# Fitting a nanobody to the strands and loops of MsrB

This site on bacterial peptide methionine sulfoxide reductase (MsrB) mixes greasy methionine, leucine and isoleucine side chains with charged groups, threonine hydroxyls and exposed backbone. A binder has to cover the nonpolar surface while replacing the hydrogen bonds that the polar groups would otherwise make with water.

Target sequence: MPRQDEAVAQDKSGDVEKVTIVEVASDGTTKGAVTVDKVVRTKEEWKERLTDEQYYVTREKGTERAFTGKYNKHYEDGVYKCIGCGTPLFASGTKYESGTGWPSFYEPVAEENIDEKMDLSYGMIRTEVLCKRCDAHLGHVFTDGPQPTGLRYCMNSASLDFEPEKKAPSEK

Starting nanobody: QLQLVESGGGLVQAGGSLRLSCTASGSVGLAGWFRQGPGKEREFVAYIRYRDDVTYYADSVKGRFTISRDNAKNTLYLQMNSLKSEDTAVYYCAANDLNNGEKQVWGKGTRVTVSS

The two are predicted to dock like this:
């Protein structure tokens, strides 16, 4: 129900934590920035809402096996949203074939909707990409991407939920 | 092949300063410094993000070390101030190839010894 997606975050001081995200239409066009409560849930609440693989990826920073994710070869028009909280993350228009076996995008719908953190796991330096609103682990961003940004947002399908573009009804 | 060469290490008194350099043979994407002290595992020191030059530091060096880069020279710097004996280590730079973001290359290291 909508109430669970609006759960109030508490920090160490007990204050409600808020973040700014950009809302978008199903075609990826910007509706504007809003300030919303951060989505914080217990481990048990996430396990109840997510499949085992979605939980492993988003809450335990797992990586799905290459070439197995449902969005790897997915190119329909629409918006990819955070599986945990529904925050819009990537539009289909920025998706491209990288050959890596993971869905790849050259930019997010808005930089406000993601966070980037240093990731030193496996003795490497990578930039982790997280959902701004619920801190779901989404994947990593690299500098070997295409124009116009030169960036490759390498995302796990298990962190994403696709919303198809809603098109006006046609007479044909 | 991307290659990284560190320089600037040496012997320095506690409280002193050193500046390390890491020169790359080509353009790099993501870059940082690590160190390995005697009998310890290699640990993170500092890192700089390619896109916007946002910097990150290990808690043990925050406020004392400054990472920077000069893209025209393909060079990464680590300015180390207020050095302590626990900063004694071999310092390594690491960077991702700009055109192969999953390929990470390490330098051979430069030795820093901080005497009391």
């Amino acid at each position: 129900m909508p109430r669970q997606d609006e759960a109030v975050a508490q920090d160490k001081s007990g204050d409600v934590e808020k973040v700014t995200i950009v809302e978008v239409a199903s075609d990826g066009t910007t509706k504007g920035a809003v300030t919303v409560d951060k989505v914080v849930r217990t481990k048990e609440e996430w396990k109840e809402r997510l499949t085992d693989e979605q939980y492993y990826v988003t809450r335990e920073k797992g990586t799905e096996r290459a070439f197995t994710g449902k969005y790897n070869k997915h190119y329909e028009d629409g918006v990819y949203k955070c599986i945990g909280c529904g925050t819009p993350l990537f539009a289909s228009g920025t998706k491209y074939e990288s050959g890596t076996g993971w869905p790849s995008f050259y930019e997010p719908v808005a930089e406000e909707n993601i966070d980037e953190k240093m990731d030193l796991s496996y003795g490497m330096i990578r930039t982790e990409v997280l959902c701004k609103r619920c801190d779901a682990h989404l994947g990593h961003v690299f500098t070997d991407g295409p124009q116009p940004t030169g960036l490759r947002y390498c995302m796990n399908s298990a962190s994403l939920d696709f919303e198809p573009e809603k098109k006006a009804p046609s007479e044909k | 092949q991307l290659q990284l060469v560190e320089s600037g290490g040496g012997l320095v008194q506690a409280g002193g300063s050193l500046r390390l350099s890491c020169t790359a043979s080509g353009s790099v994407g993501l870059a940082g410094w690590f160190r390995q002290g005697p009998g310890k595992e290699r640990e993170f020191v500092a890192y700089i993000r390619y896109r916007d030059d946002v910097t990150y530091y290990a808690d043990s060096v925050k406020g004392r070390f400054t990472i920077s880069r000069d893209n025209a020279k393909n060079t990464l710097y680590l300015q180390m101030n207020s050095l302590k004996s626990e900063d004694t280590a071999v310092y390594y730079c690491a960077a991702n190839d700009l055109n192969n973001g999953e390929k990470q290359v390490w330098g051979k290291g430069t030795r820093v010894t901080v005497s009391s």

Numbering is sequential along each chain and follows no antibody scheme. Every structure and every effect on binding here is a computational prediction, and none is measured.

At the start, nanobody F34, F44, Y47 and Y56 cover the patch formed by target M118, L120 and I125. Nanobody R49 and R51 form salt bridges with target E116, and nanobody E102 pairs with target R152. Each round mutates the best design so far and is compared with it, and only mutations that come out ahead are carried forward.

Round 1. Y50W in CDR2 and L98I in CDR3 together come out behind in the prediction. The original tyrosine only grazes target T143, and the leucine grazes target T143 and D144. The variant has no reliable pose, so the larger ring and the shifted branch cannot be judged separately.

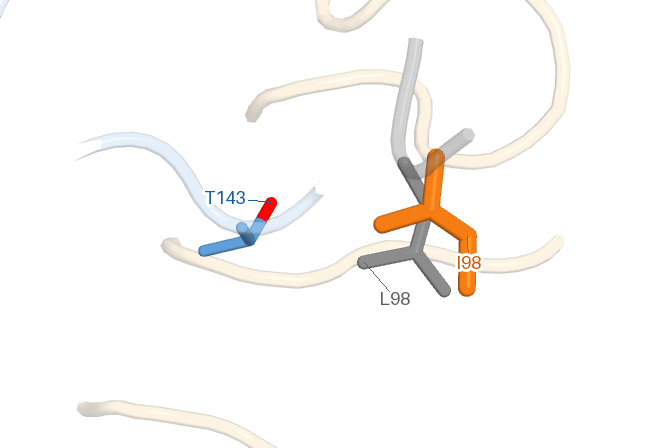
L98I near target T143, with the old side chain in gray, the new one in orange and the target in blue. Throughout, dashed lines are the polar contacts of just the one model drawn; some don't hold up in repeat predictions, and the text doesn't count them.

Round 2. With L30K in CDR1, predicted affinity falls sharply. Leucine has no consistent target contact to lose, and the lysine variant cannot be placed with confidence. A long, positively charged side chain may be unwelcome here, though no modelled contact shows why.

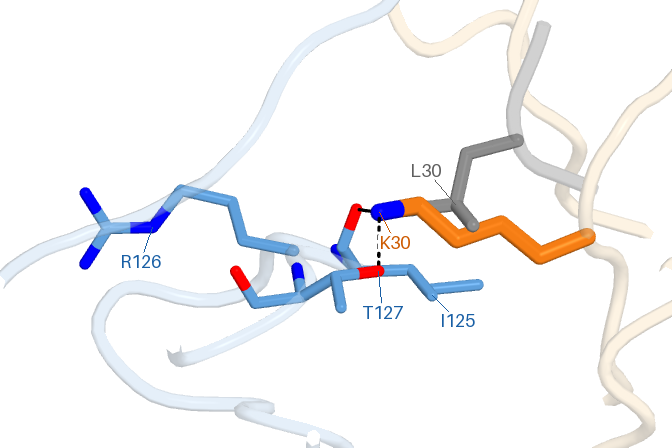
L30K beside target I125, R126 and T127.

Round 3. Y56M, at the end of CDR2, is predicted to destabilize the complex. Tyrosine rests against target M118 and hydrogen-bonds to the backbone of target E116. Flexible methionine may offer a less defined packing surface, but its pose is too uncertain to tell.

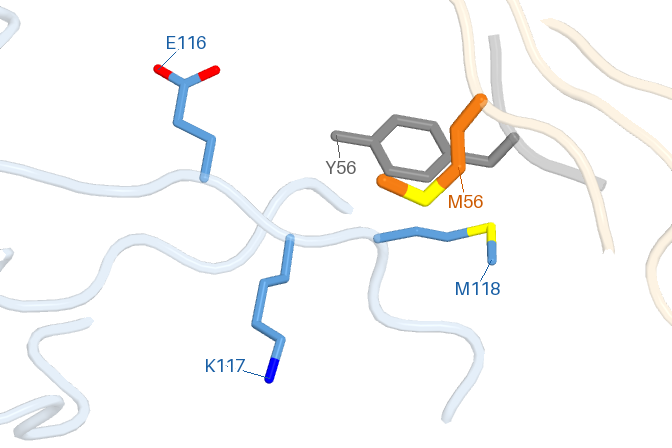
Y56M with target E116, K117 and M118.

Round 4. Y50S in CDR2 combined with Q104Y in CDR3 is inferior by the score. Nanobody Y50 has only marginal contact, whereas Q104 lies against target M124 and hydrogen-bonds to the backbone of target I125. Losing the glutamine amide is a plausible cost, but with paired mutations and no dependable pose, the cause stays open.

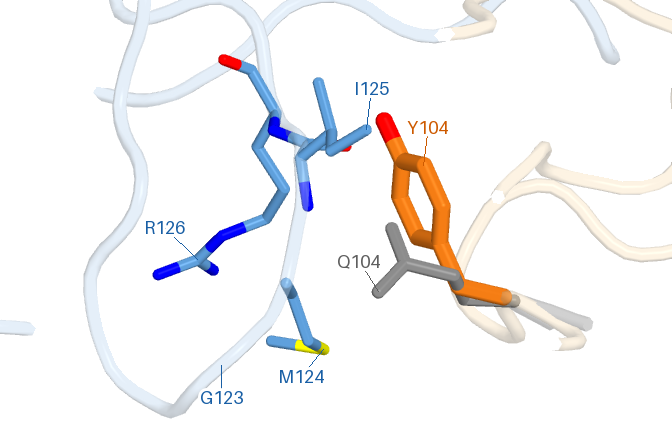
Q104Y, overlaid on the earlier design's pose, with target G123, M124, I125 and R126.

Round 5. G29S in CDR1 probably comes out behind in the prediction. Glycine just brushes target T143, and the serine variant has no clear placement. The loop may rely on glycine's small size or backbone freedom.

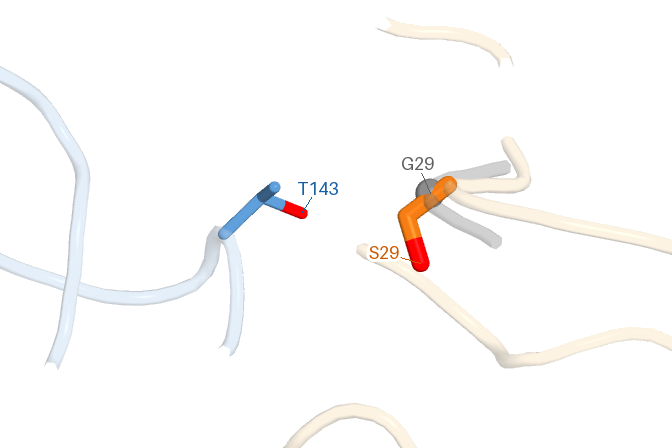
G29S near target T143.

Round 6. The Y50T variant is expected to be a weaker binder. It lacks a reliable pose, and tyrosine's faint contact with target T143 does little to explain the loss. Every variant that replaces nanobody Y50 has fallen behind, so this ring may help shape CDR2, although only this round tests the position alone.

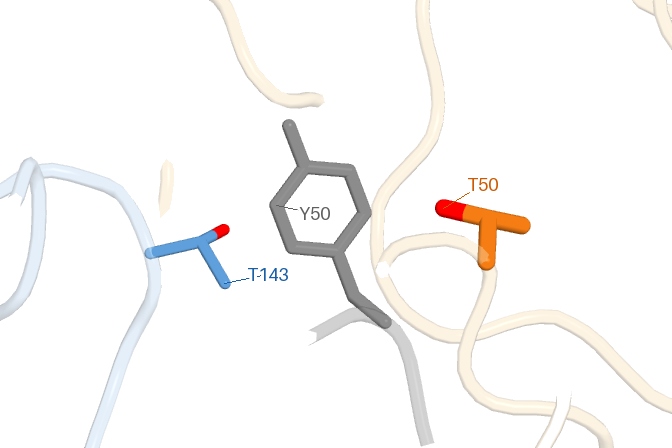
Y50T near target T143.

Round 7. Predicted affinity falls with R49T in CDR2. Arginine lies against target E116 and forms a salt bridge with it, while the threonine variant cannot be confidently placed. Short, neutral threonine has neither the reach nor the charge to replace that pairing, which likely explains the result.

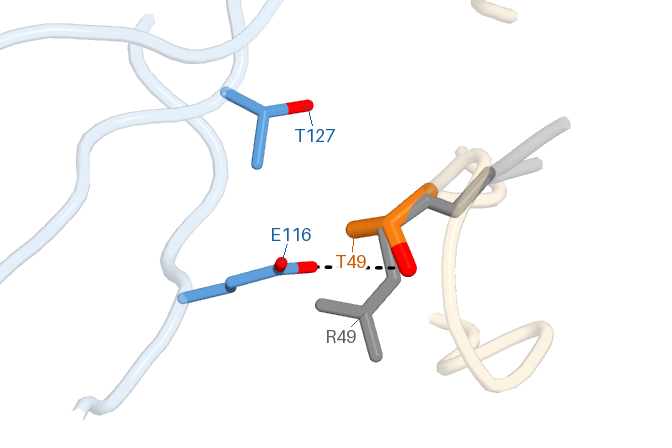
R49T with target E116 and T127.

Round 8. L30D is predicted to stabilize the complex and becomes part of the best design so far. Where leucine had no steady partner, aspartate lightly touches target T127 and T143. Threonine hydroxyls can donate hydrogen bonds to a carboxylate. Together with the lysine result, this suggests that an acidic side chain suits the spot.

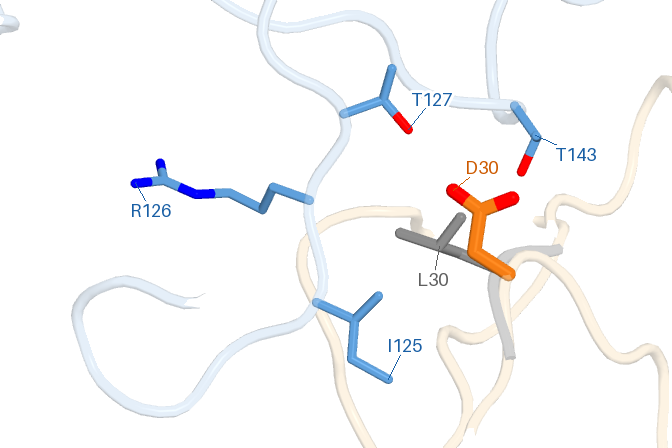
L30D among target I125, R126, T127 and T143.

Round 9. Q104Y, now on its own, comes out behind in the prediction. In the best design so far, this glutamine hydrogen-bonds to the backbone of target G123 and I125 and leans on target M124. Tyrosine covers target M124 and I125 but makes neither bond. Nanobody D30 gains a hydrogen bond to target T127, yet this and the added packing apparently fail to make up for the amide.

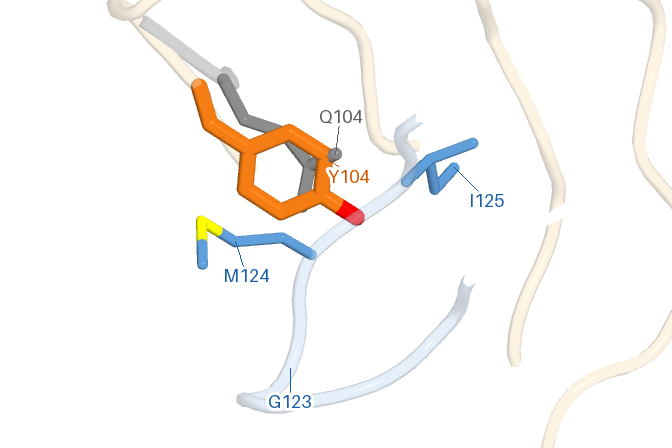
Q104Y beside target G123, M124 and I125.

Round 10. N100L and Q104R, both in CDR3, give a design expected to be a much weaker binder. Nanobody N100 only skims target D144, so the backbone bonds of nanobody Q104 are the more obvious thing to lose. No trustworthy pose emerges, however, and either mutation could contribute.

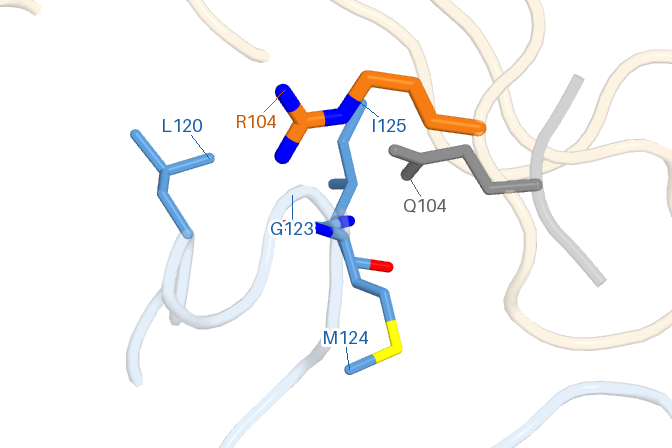
Q104R with target L120, G123, M124 and I125.

Round 11. G101M in CDR3 is predicted to destabilize the complex severely. Glycine's backbone hydrogen-bonds to target D144, and methionine trades that bond for packing against target F142, T143 and D144. The bonds from nanobody Y47 to target T127 and from the nanobody L98 backbone to target T143 also disappear. The added bulk seems to push polar partners out of alignment, even some distance away.

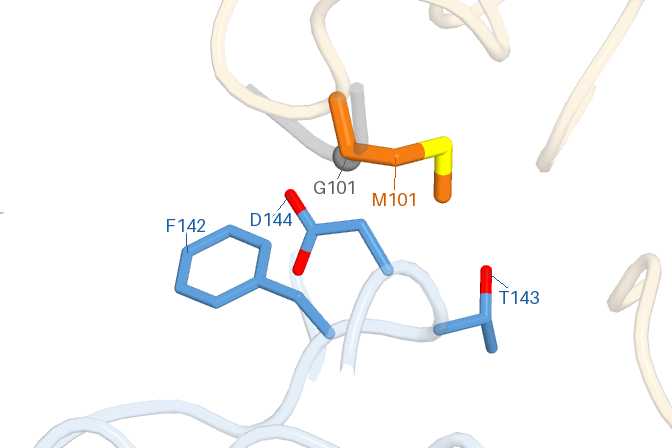
G101M with target F142, T143 and D144.

Round 12. G29P is inferior by the score. Proline grazes target T143 just as glycine does, and the differences lie elsewhere. Nanobody D30 gains a bond to target T127, and nanobody R49 and L98 gain packing, but the CDR3 backbone loses its bonds to target T143 and D144. As with serine, replacing glycine may alter CDR1, here apparently disturbing the neighboring loop.

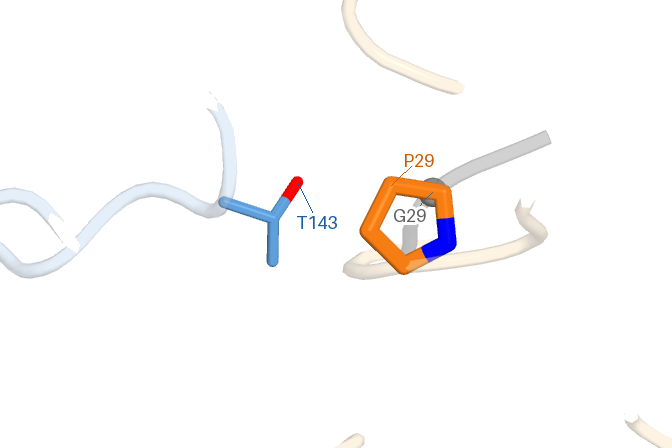
G29P near target T143.

Round 13. Predicted affinity rises with Y56V and L98K, and both join D30 in the best design so far. Valine keeps tyrosine's contact with target M118, so a compact hydrophobic group appears sufficient. Lysine gives up leucine's packing on target T143 but retains the backbone bond to it. Nanobody D30 bonds to target T127, while nanobody Q104 gains packing on target I125 and loses its bond to target G123. Neither mutation is tested alone, so the credit belongs to the pair.

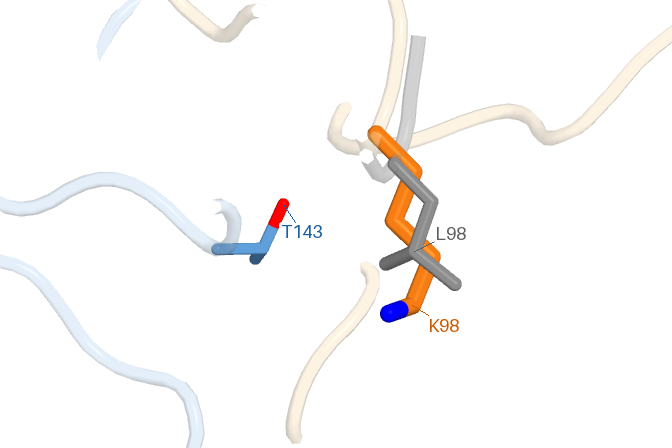
L98K near target T143.

Round 14. R51N in CDR2 with E102I in CDR3 comes out far behind in the prediction. The arginine forms a salt bridge with target E116, rests on target L151 and hydrogen-bonds to target Y153. The glutamate lies against target F142 and pairs with target R152. The variant has no reliable pose, plausibly because neutral replacements remove charge pairing from both loops at once.

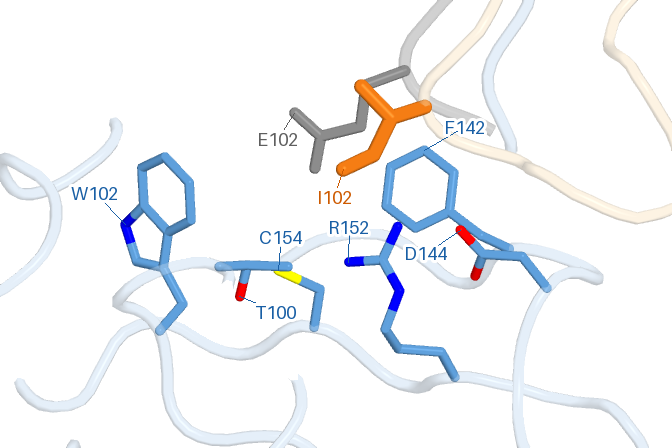
E102I with target T100, W102, F142, D144, R152 and C154.

Round 15. D30L with K98I makes predicted affinity fall steeply. Aspartate hydrogen-bonds to target T127, and lysine's backbone bonds to target T143, but the variant's placement is uncertain. Leucine's side chain cannot accept a hydrogen bond, so the loss fits the preference seen in round 8, though isoleucine may share the blame.

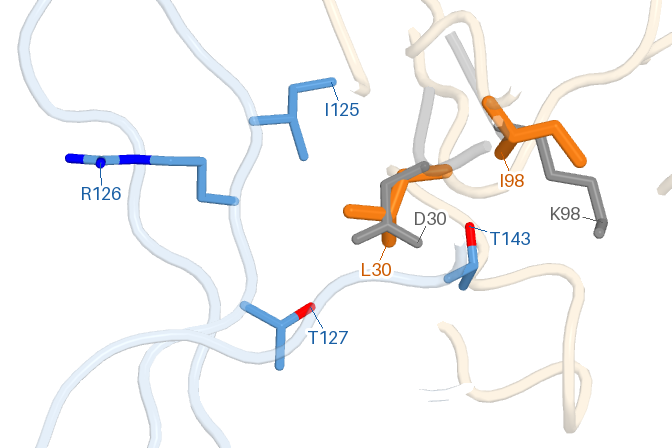
D30L and K98I with target I125, R126, T127 and T143.

Round 16. The design carrying V56Y and K98I is expected to be a weaker binder. Tyrosine keeps the contact with target M118 and regains its bond to the target E116 backbone. Isoleucine preserves the backbone bond to target T143, and nanobody Q104 again bonds to target G123. These contacts do not explain the loss, a reminder that extra hydrogen bonds need not improve a prediction.

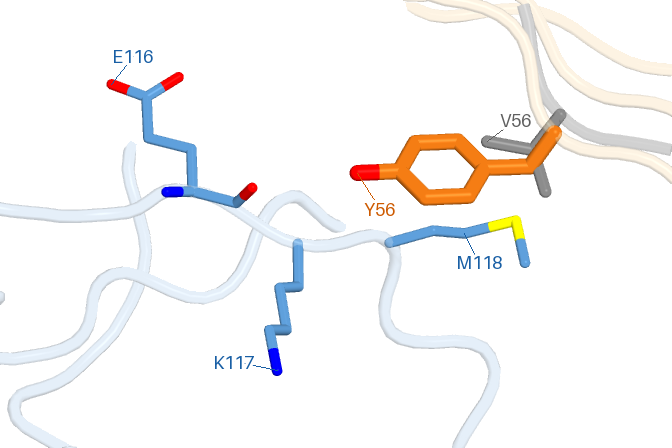
V56Y with target E116, K117 and M118.

Round 17. D30E comes out far ahead in the prediction and is carried forward. Aspartate hydrogen-bonds to target T127. Glutamate, longer by a methylene, keeps that bond, adds one to the same residue's backbone, and lies along target I125 and R126. The extra reach probably lets the same charge seat more fully. The gain comes even though nanobody R51 loses its contacts with target L151 and Y153.

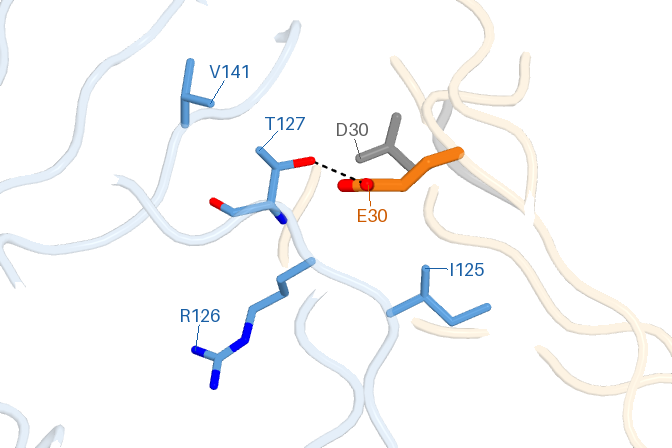
D30E among target I125, R126, T127 and V141.

Round 18. A95Y, at the base of CDR3, is far inferior by the score. Alanine just reaches target I125, whereas tyrosine finds no lasting target contact. Nanobody E30 loses its bonds to target T127 and its packing on target R126, which suggests that the ring crowds it out of position. Nanobody Y50 gains contact with target T143, and R51 regains target L151 and Y153, but these evidently do not compensate.

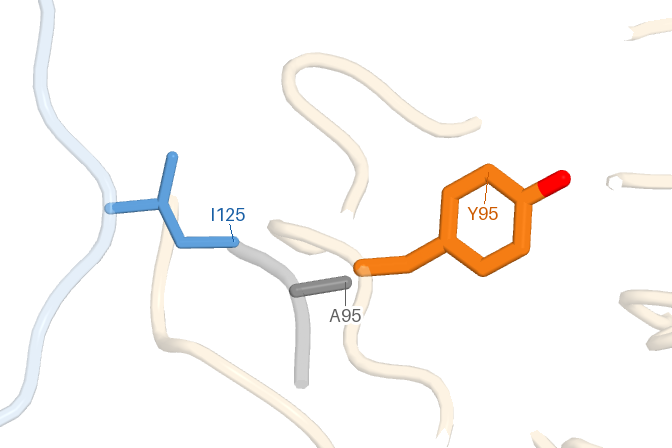
A95Y near target I125.

The best design overall comes from round 17 and carries L30E, Y56V and L98K relative to the start. It is expected to be a far stronger binder than the starting nanobody, and its interface is modelled with confidence.

Final nanobody: QLQLVESGGGLVQAGGSLRLSCTASGSVGEAGWFRQGPGKEREFVAYIRYRDDVTVYADSVKGRFTISRDNAKNTLYLQMNSLKSEDTAVYYCAANDKNNGEKQVWGKGTRVTVSS

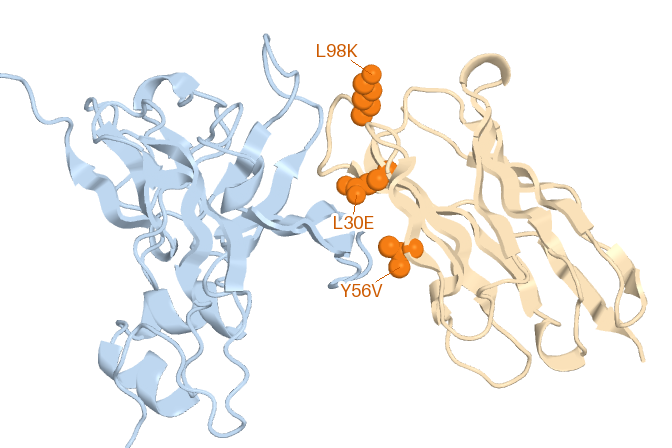
The whole final complex, with the target in pale blue, the nanobody in pale orange and the L30E, Y56V and L98K side chains as orange spheres.

The predictions favor a binder that surrounds a hydrophobic center with well-placed polar groups. Nanobody F34, F44 and Y47 provide aromatic cover for target M118, L120 and I125, although no round varies them. The clearest gain comes from an acid at nanobody position 30, preferably glutamate, which reaches both the side chain and the backbone of target T127. Valine at 56 and lysine at 98 are favored as a pair.

The predictions also favor keeping nanobody R49 and R51 opposite target E116, and nanobody E102 opposite target R152, with only R49 tested alone. Glutamine suits nanobody position 104, where it bonds to the target I125 backbone, and glycine at 101 appears to let the CDR3 backbone meet target T143 and D144. The changes to avoid in the nanobody are lysine or leucine at 30, replacement of G29 or Y50, and bulk at 95 or 101, where new contacts come at the expense of existing hydrogen bonds.